Interviewer: The target is replication restart protein PriB: MTNRLELSGVIAKDPKRSQSPAGVPHCHFVLEHRSYQREADLPRQVYCYINVVSSGKGLQVLTQDLAVGVHTKVAGFISYQTGRNGIGKLVLHADHIEIICSGD

The starting nanobody, numbered sequentially along its chain, is: QVQLVESGGALVQPGGSLRLSCAASGFTFSILADSWYRQAPGKEREWVAAISHSLDIPSYEDSVKGRFTISRDDARNTVYLQMNSLKPEDTAVYYCARVAKRRGKITRYWGQGTQVTVSS

The predicted pose of the binder on its target:
């Protein structure tokens, strides 16, 4: 079953870093996406937030320096996860993170 | 050599306003983001506001939304934090931070801080 999402945006809140009991590092952040798309031949301004988690030492080299305001492209799979407060949220489990540089 | 220098910290009364400046120099490589952090006595440094360089999109911590405004003047290589409706809990040392990419390495640079005190 295919489950692949790719999204670019700006890190909108200070990333939070943690470690599982087994020692697996995690980086949690929120990606804010704004774009102009076309739907049914009409222009549409699109805005969304998505929760991102990056897990494992392979991605830690990149995520250790992520900060609010950094423009990134993220790819991975999505899942619905219920938090401690019982409120569920859509989470993008990243396996690819690319920092986008522009504005020279 | 790169440098970030904050200025504009002062003693102000509750409800007052203050504008902080962060002058940047020596950055000859890609800038990703500029931000403000603050640290109150006995507390951890916390993020306050940030602005993306590529998209010029500001972000704010919830407790300062509507009161603080971050902005950037590229001609002067300066980042500002306009603080309105100041409260005693805004008392802290305010730090400017810049994230930049050089030869594929991302580095966070810090200023030395400027003191903001809000008291009657």
């Amino acid at each position: 079953m295919t489950n692949r999402l790719e999204l670019s945006g700006v890190i909108a809140k200070d990333p939070k870093r943690s470690q599982s009991p087994a020692g697996v590092p995690h980086c949690h952040f929120v990606l804010e996406h704004r774009s102009y798309q076309r739907e049914a031949d009409l222009p549409r301004q699109v805005y969304c937030y998505i929760n991102v988690v990056s897990s494992g030492k392979g991605l830690q080299v990149l995520t250790q320096d992520l900060a609010v305001g950094v423009h990134t492209k993220v790819a991975g799979f999505i899942s619905y996860q219920t938090g401690r407060n019982g409120i569920g949220k859509l989470v993008l489990h990243a396996d690819h993170i690319e920092i986008i540089c522009s504005g020279d | 050599q790169v440098q970030l220098v904050e200025s504009g910290g002062a003693l102000v009364q509750p409800g007052g306003s203050l504008r902080l400046s962060c002058a940047a120099s020596g950055f000859t490589f890609s800038i990703l983001a500029d931000s403000w952090y603050r640290q109150a006595p006995g507390k951890e440094r916390e993020w306050v506001a940030a602005i993306s360089h590529s998209l010029d999109i500001p972000s704010y911590e919830d407790s300062v939304k509507g009161r603080f405004t971050i902005s950037r003047d590229d001609a002067r290589n300066t980042v500002y934090l306009q603080m309105n409706s100041l409260k005693p809990e805004d008392t802290a040392v305010y730090y400017c931070a810049r994230v930049a990419k050089r030869r594929g390495k991302i580095t966070r640079y810090w200023g030395q801080g400027t003191q903001v005190t809000v008291s009657s």

All structures and binding effects here are computed and would need confirming by experiment.

The first round changes the binder's alanine 50 to phenylalanine and isoleucine 106 to lysine. What happens to complex formation?

Designer: It is predicted to be disfavoured, so the starting design remains the current lead. Ala50 in CDR2 rests against target Val68, and Ile106 in CDR3 against target Asp65 and Ile99. The variant cannot be placed reliably, and neither swap can be singled out.

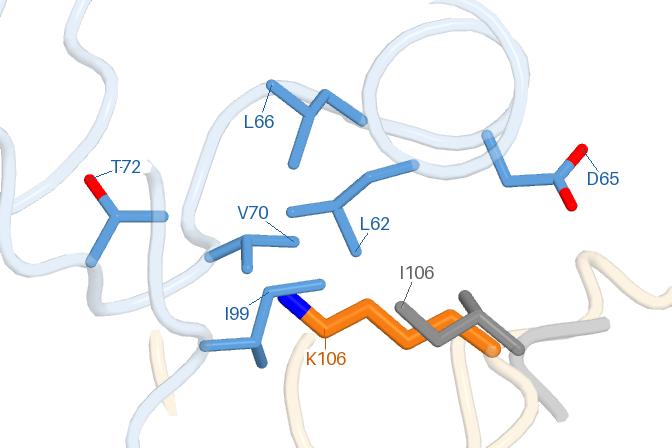
Isoleucine 106 to lysine, overlaid on the earlier pose near target Asp65 and Ile99, with the old side chain gray, the new orange and target residues blue. In every panel, a dashed line is a polar contact in that particular model; the text goes by what most predictions agree on, which may be fewer bonds.

Interviewer: What does serine 52 to asparagine do to binding?

Designer: It greatly enhances predicted binding and becomes the current lead. This CDR2 position still touches target Val10 and hydrogen-bonds to the target's Gly69 backbone, though packing against that glycine goes. Binder Ser54 also loses its hydrogen bond to target His71, so the contacts don't explain the gain.

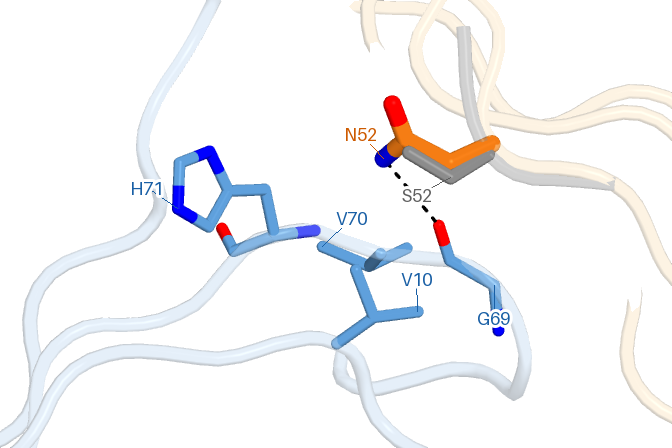
Serine 52 to asparagine, beside target Val10 and Gly69.

Interviewer: How do serine 54 to glutamate and aspartate 56 to asparagine, both in CDR2, affect the bound state?

Designer: It is predicted to be stabilised, and both swaps carry forward. Ser54 only grazes target Ser102, whereas Glu54 hydrogen-bonds to its backbone and side chain. Position 56 has no lasting target contact either way. The new bonds plausibly help, though the swaps aren't separated.

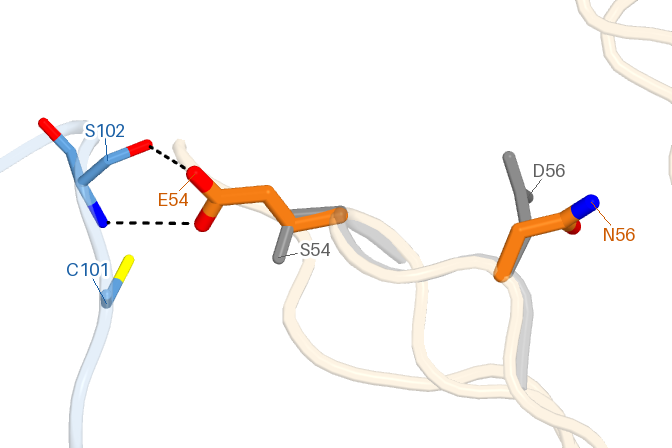
Serine 54 to glutamate and aspartate 56 to asparagine, with target Cys101 and Ser102.

Interviewer: What do you predict for complex formation with alanine 33 to valine, in CDR1?

Designer: It is predicted to be disfavoured. Valine adds target Val70 to the existing Gly69 contact, but binder Tyr37, Trp47 and Asn52 lose contacts with target Asp14, Lys13 and Val10, respectively. The extra bulk may shift how the binder sits.

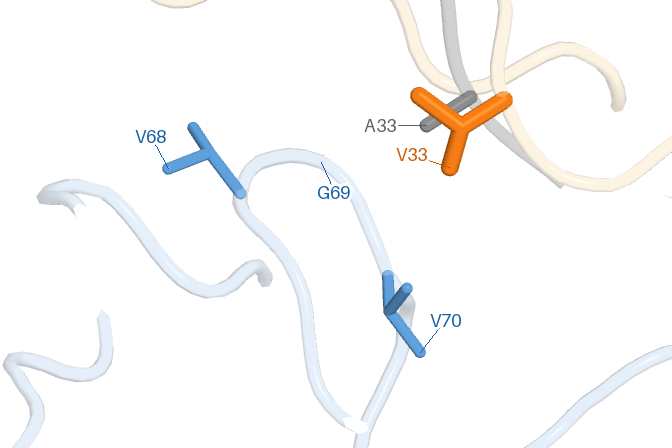
Alanine 33 to valine, beside target Gly69 and Val70.

Interviewer: What do glutamate 54 to leucine and isoleucine 57 to leucine do to binding?

Designer: They severely impair predicted binding. Leu54 touches target Ser102 but cannot make glutamate's hydrogen bonds, while position 57, also in CDR2, moves from target Val10 to Arg34. Either loss could matter.

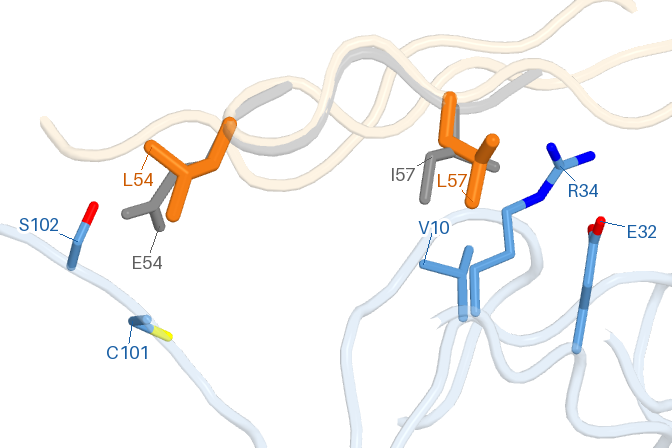
Glutamate 54 to leucine and isoleucine 57 to leucine, with target Val10, Arg34 and Ser102.

Interviewer: How would you characterise the bound state with serine 59 to arginine, in CDR2?

Designer: Its computed stability is about the same, so the current lead stays. Serine touches target Ala12; arginine also reaches target Val10 and Val68 and forms a salt bridge with target Glu32. Contacts lost by binder Tyr37, Trp47 and Asn52 may offset that.

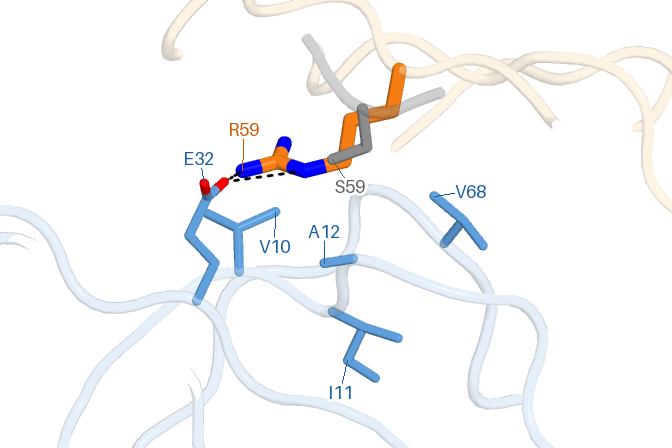
Serine 59 to arginine, with target Val10, Ala12, Glu32 and Val68.

Interviewer: And complex formation with lysine 101 to arginine and arginine 108 to lysine, in CDR3?

Designer: It is predicted to be essentially unaffected, and neither is kept. Position 101 goes from brushing target Asp104 to resting on Cys101, while 108 remains in glancing contact with target Asp14. Both retain their positive charge, which may explain the tolerance.

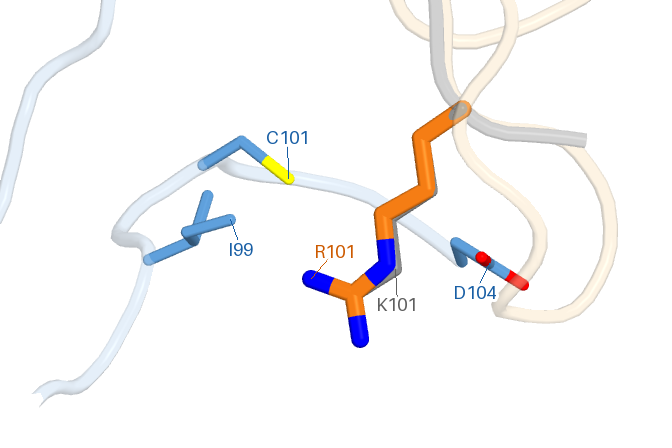
Lysine 101 to arginine, near target Cys101 and Asp104.

Interviewer: Explain what leucine 55 to threonine and serine 59 to alanine do to binding.

Designer: They are expected to impair it greatly. In the current lead, these CDR2 residues lie against target His71 and Ala12, respectively. Smaller side chains might give up that packing, but the variant's placement is too uncertain to tell.

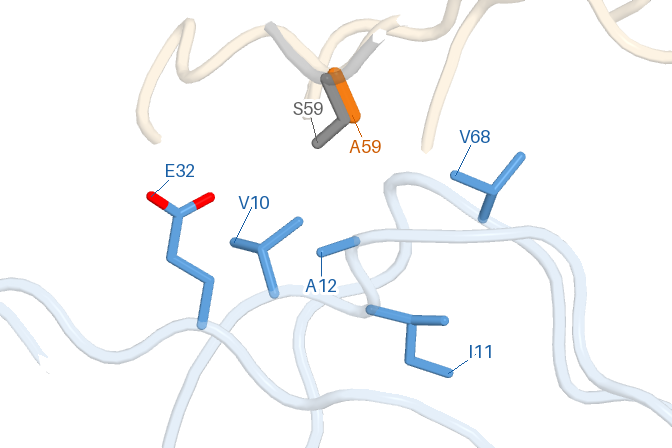
Serine 59 to alanine, near target Ala12 and Glu32.

Interviewer: How does the bound state respond to leucine 55 to histidine and serine 59 to valine?

Designer: It is modelled as destabilised. His55 keeps the contact with target His71 and adds a hydrogen bond, while Val59 still touches target Ala12. These contacts don't account for the decline.

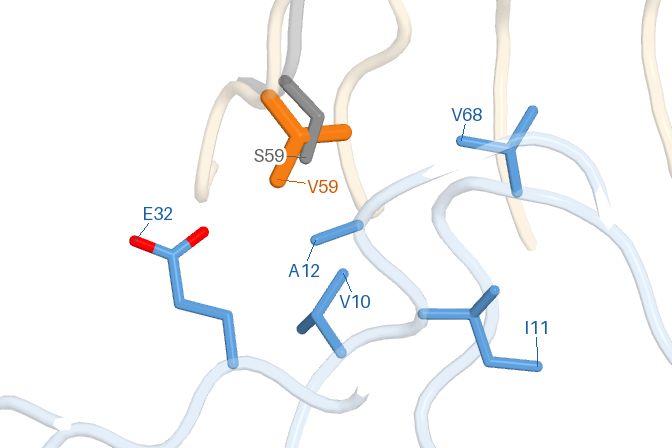
Serine 59 to valine, near target Ala12 and Val68.

Interviewer: What about complex formation with leucine 55 to glutamine alone?

Designer: It is predicted to be strongly disfavoured. Glutamine only skims target His71 and Val10. Binder Glu54 also loses a hydrogen bond to target Ser102, and binder Ile57 leaves target Val10. I infer that leucine's hydrophobic packing on the histidine helps seat CDR2.

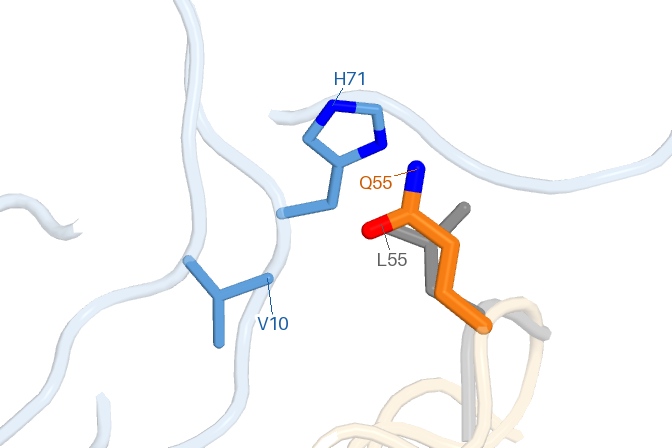
Leucine 55 to glutamine, with target Val10 and His71.

Interviewer: The next round changes alanine 50 to leucine and serine 59 to tyrosine. What happens to binding?

Designer: Predicted binding falls sharply. Leu50 spreads from target Val68 onto Val10, Ala12 and Gly69, and Tyr59 trades target Ala12 for Val10, Glu32 and Arg34. Meanwhile, binder Trp47, Glu54 and Ile57 each lose a contact, suggesting that the added bulk displaces neighbours.

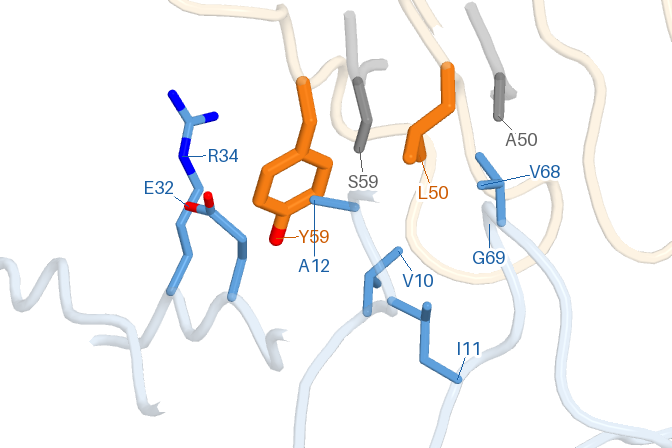
Alanine 50 to leucine and serine 59 to tyrosine, with target Val10, Ala12, Glu32 and Val68.

Interviewer: What is the impact of arginine 103 to glycine on the bound state?

Designer: It is predicted to be practically unaltered, and the swap isn't kept. This CDR3 position has no persistent target contact with either residue, which probably explains the indifference.

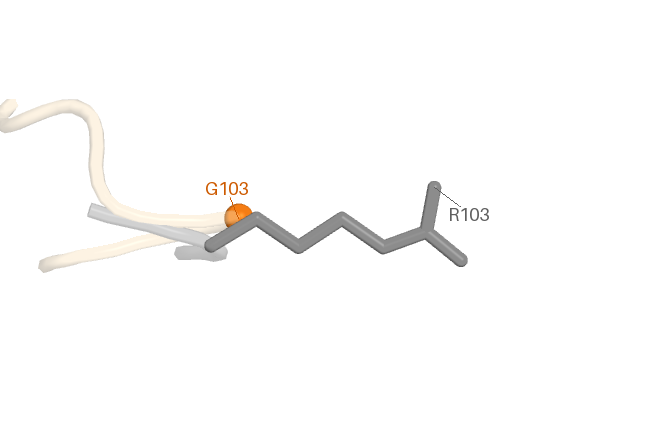
Arginine 103 to glycine, with no target residue close enough to draw.

Interviewer: Predict complex formation for alanine 33 to asparagine with isoleucine 57 to tyrosine.

Designer: It is computed to be heavily disfavoured. Ala33 sits against target Gly69 and Ile57 against target Val10. Larger, more polar residues may suit these spots poorly, but there is no dependable bound arrangement to inspect.

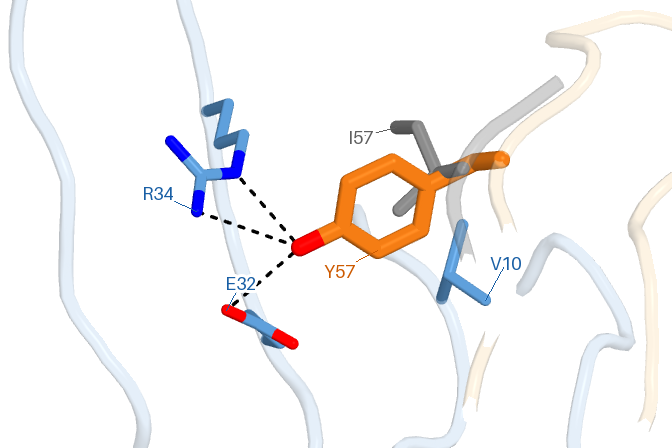
Isoleucine 57 to tyrosine, near target Val10, Glu32 and Arg34.

Interviewer: What does asparagine 52 to aspartate do to binding?

Designer: It greatly impairs predicted binding, leaving no trustworthy pose. Asn52 touches target Val10 and hydrogen-bonds to the target's Gly69 backbone. Aspartate has a similar shape, but its side chain is charged and cannot donate a hydrogen bond; either difference could be responsible.

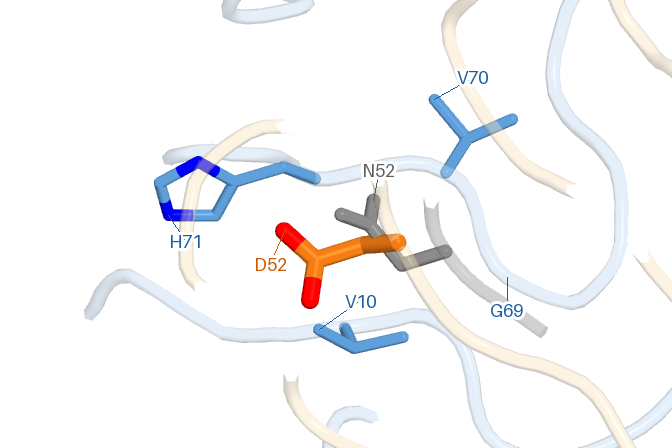
Asparagine 52 to aspartate, beside target Val10 and Gly69.

Interviewer: How does proline 58 to threonine affect the bound state?

Designer: Its modelled stability hardly changes, so proline stays. Both residues merely brush target Glu32, suggesting that this CDR2 side chain contributes little directly.

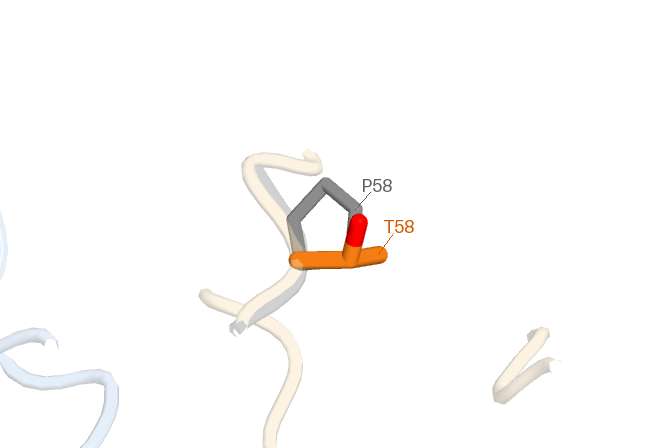
Proline 58 to threonine, with no target residue near enough to show.

Interviewer: And complex formation with serine 30 to glycine and isoleucine 57 to tyrosine?

Designer: It is predicted to be disfavoured. In CDR1, glycine gives up serine's hydrogen bond to target Asp104. Tyr57 retains target Val10 and hydrogen-bonds to target Arg34, but binder Asp62 loses its salt bridge with target Lys13. The losses may outweigh the gains.

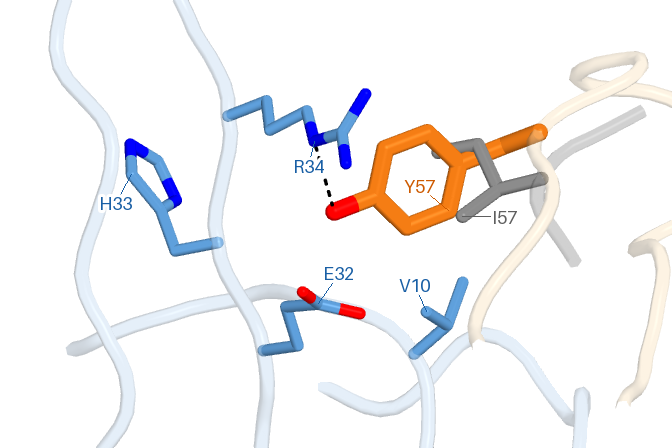
Isoleucine 57 to tyrosine, with target Val10, His33 and Arg34.

Interviewer: What do serine 30 to aspartate and proline 58 to glycine do to binding?

Designer: They impair predicted binding. Asp30 loses the bond to target Asp104, perhaps through charge repulsion, and just grazes target Gly103. Gly58 has no regular target contact and may loosen CDR2, where Glu54 loses a bond to target Ser102.

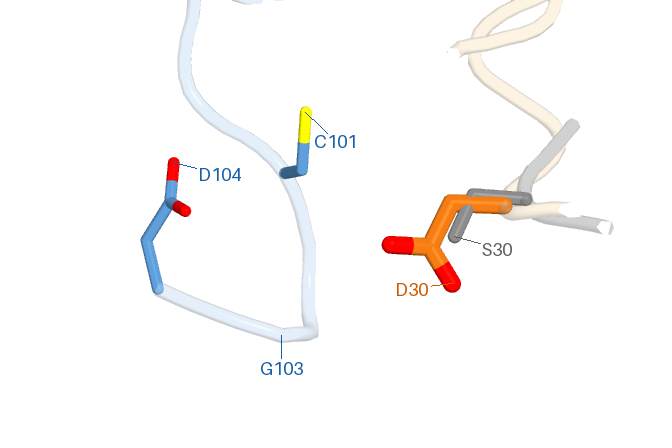
Serine 30 to aspartate, near target Gly103 and Asp104.

Interviewer: How would you characterise the bound state with alanine 33 to valine and serine 59 to arginine together?

Designer: It is predicted to be stabilised, and this becomes the current lead, although valine alone is worse and arginine alone neutral. Each repeats its earlier contacts: Val33 adds target Val70, and Arg59 adds target Val10, Val68 and the Glu32 salt bridge. Now, however, binder Ile106 also reaches target Leu62, and binder Arg108 hydrogen-bonds to the target's Gln64 backbone, despite nearing the positive target Arg17. The pair may seat CDR3 better.

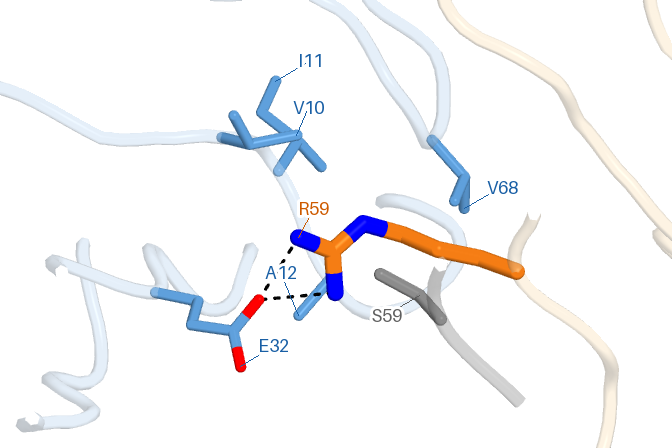
Serine 59 to arginine, among target Val10, Ala12, Glu32 and Val68.

Interviewer: Which design is best overall?

Designer: That one, with Val33, Asn52, Glu54, Asn56 and Arg59, is predicted to bind far better than the start: QVQLVESGGALVQPGGSLRLSCAASGFTFSILVDSWYRQAPGKEREWVAAINHELNIPRYEDSVKGRFTISRDDARNTVYLQMNSLKPEDTAVYYCARVAKRRGKITRYWGQGTQVTVSS

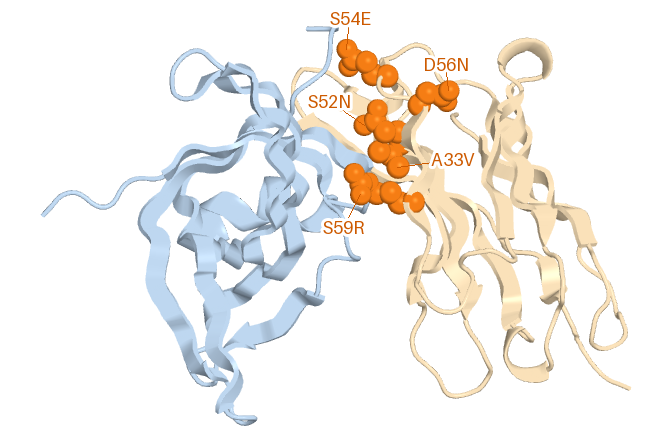
The final complex, with the target pale blue, the binder pale orange and side chains that differ from the start as orange spheres.

Interviewer: What does this target want from a binder?

Designer: The predictions favour a neutral amide at binder position 52 for the target's Gly69 backbone, glutamate at 54 for target Ser102, and leucine at 55 near target His71. They favour valine at 33 against target Gly69 and Val70, and arginine at 59 reaching target Glu32, but only as a pair. Binder Trp47 and Ala50 cover target Val68, while Ile106 supplies hydrophobic packing against target Leu62, Leu66 and Ile99.

They argue against aspartate at binder position 52 and glutamine at 55. Less certainly, because those swaps come paired, they discourage bulk at 50 and replacing Ser30 or Ile57. Extra contacts alone don't ensure better predicted binding, especially when neighbours lose theirs.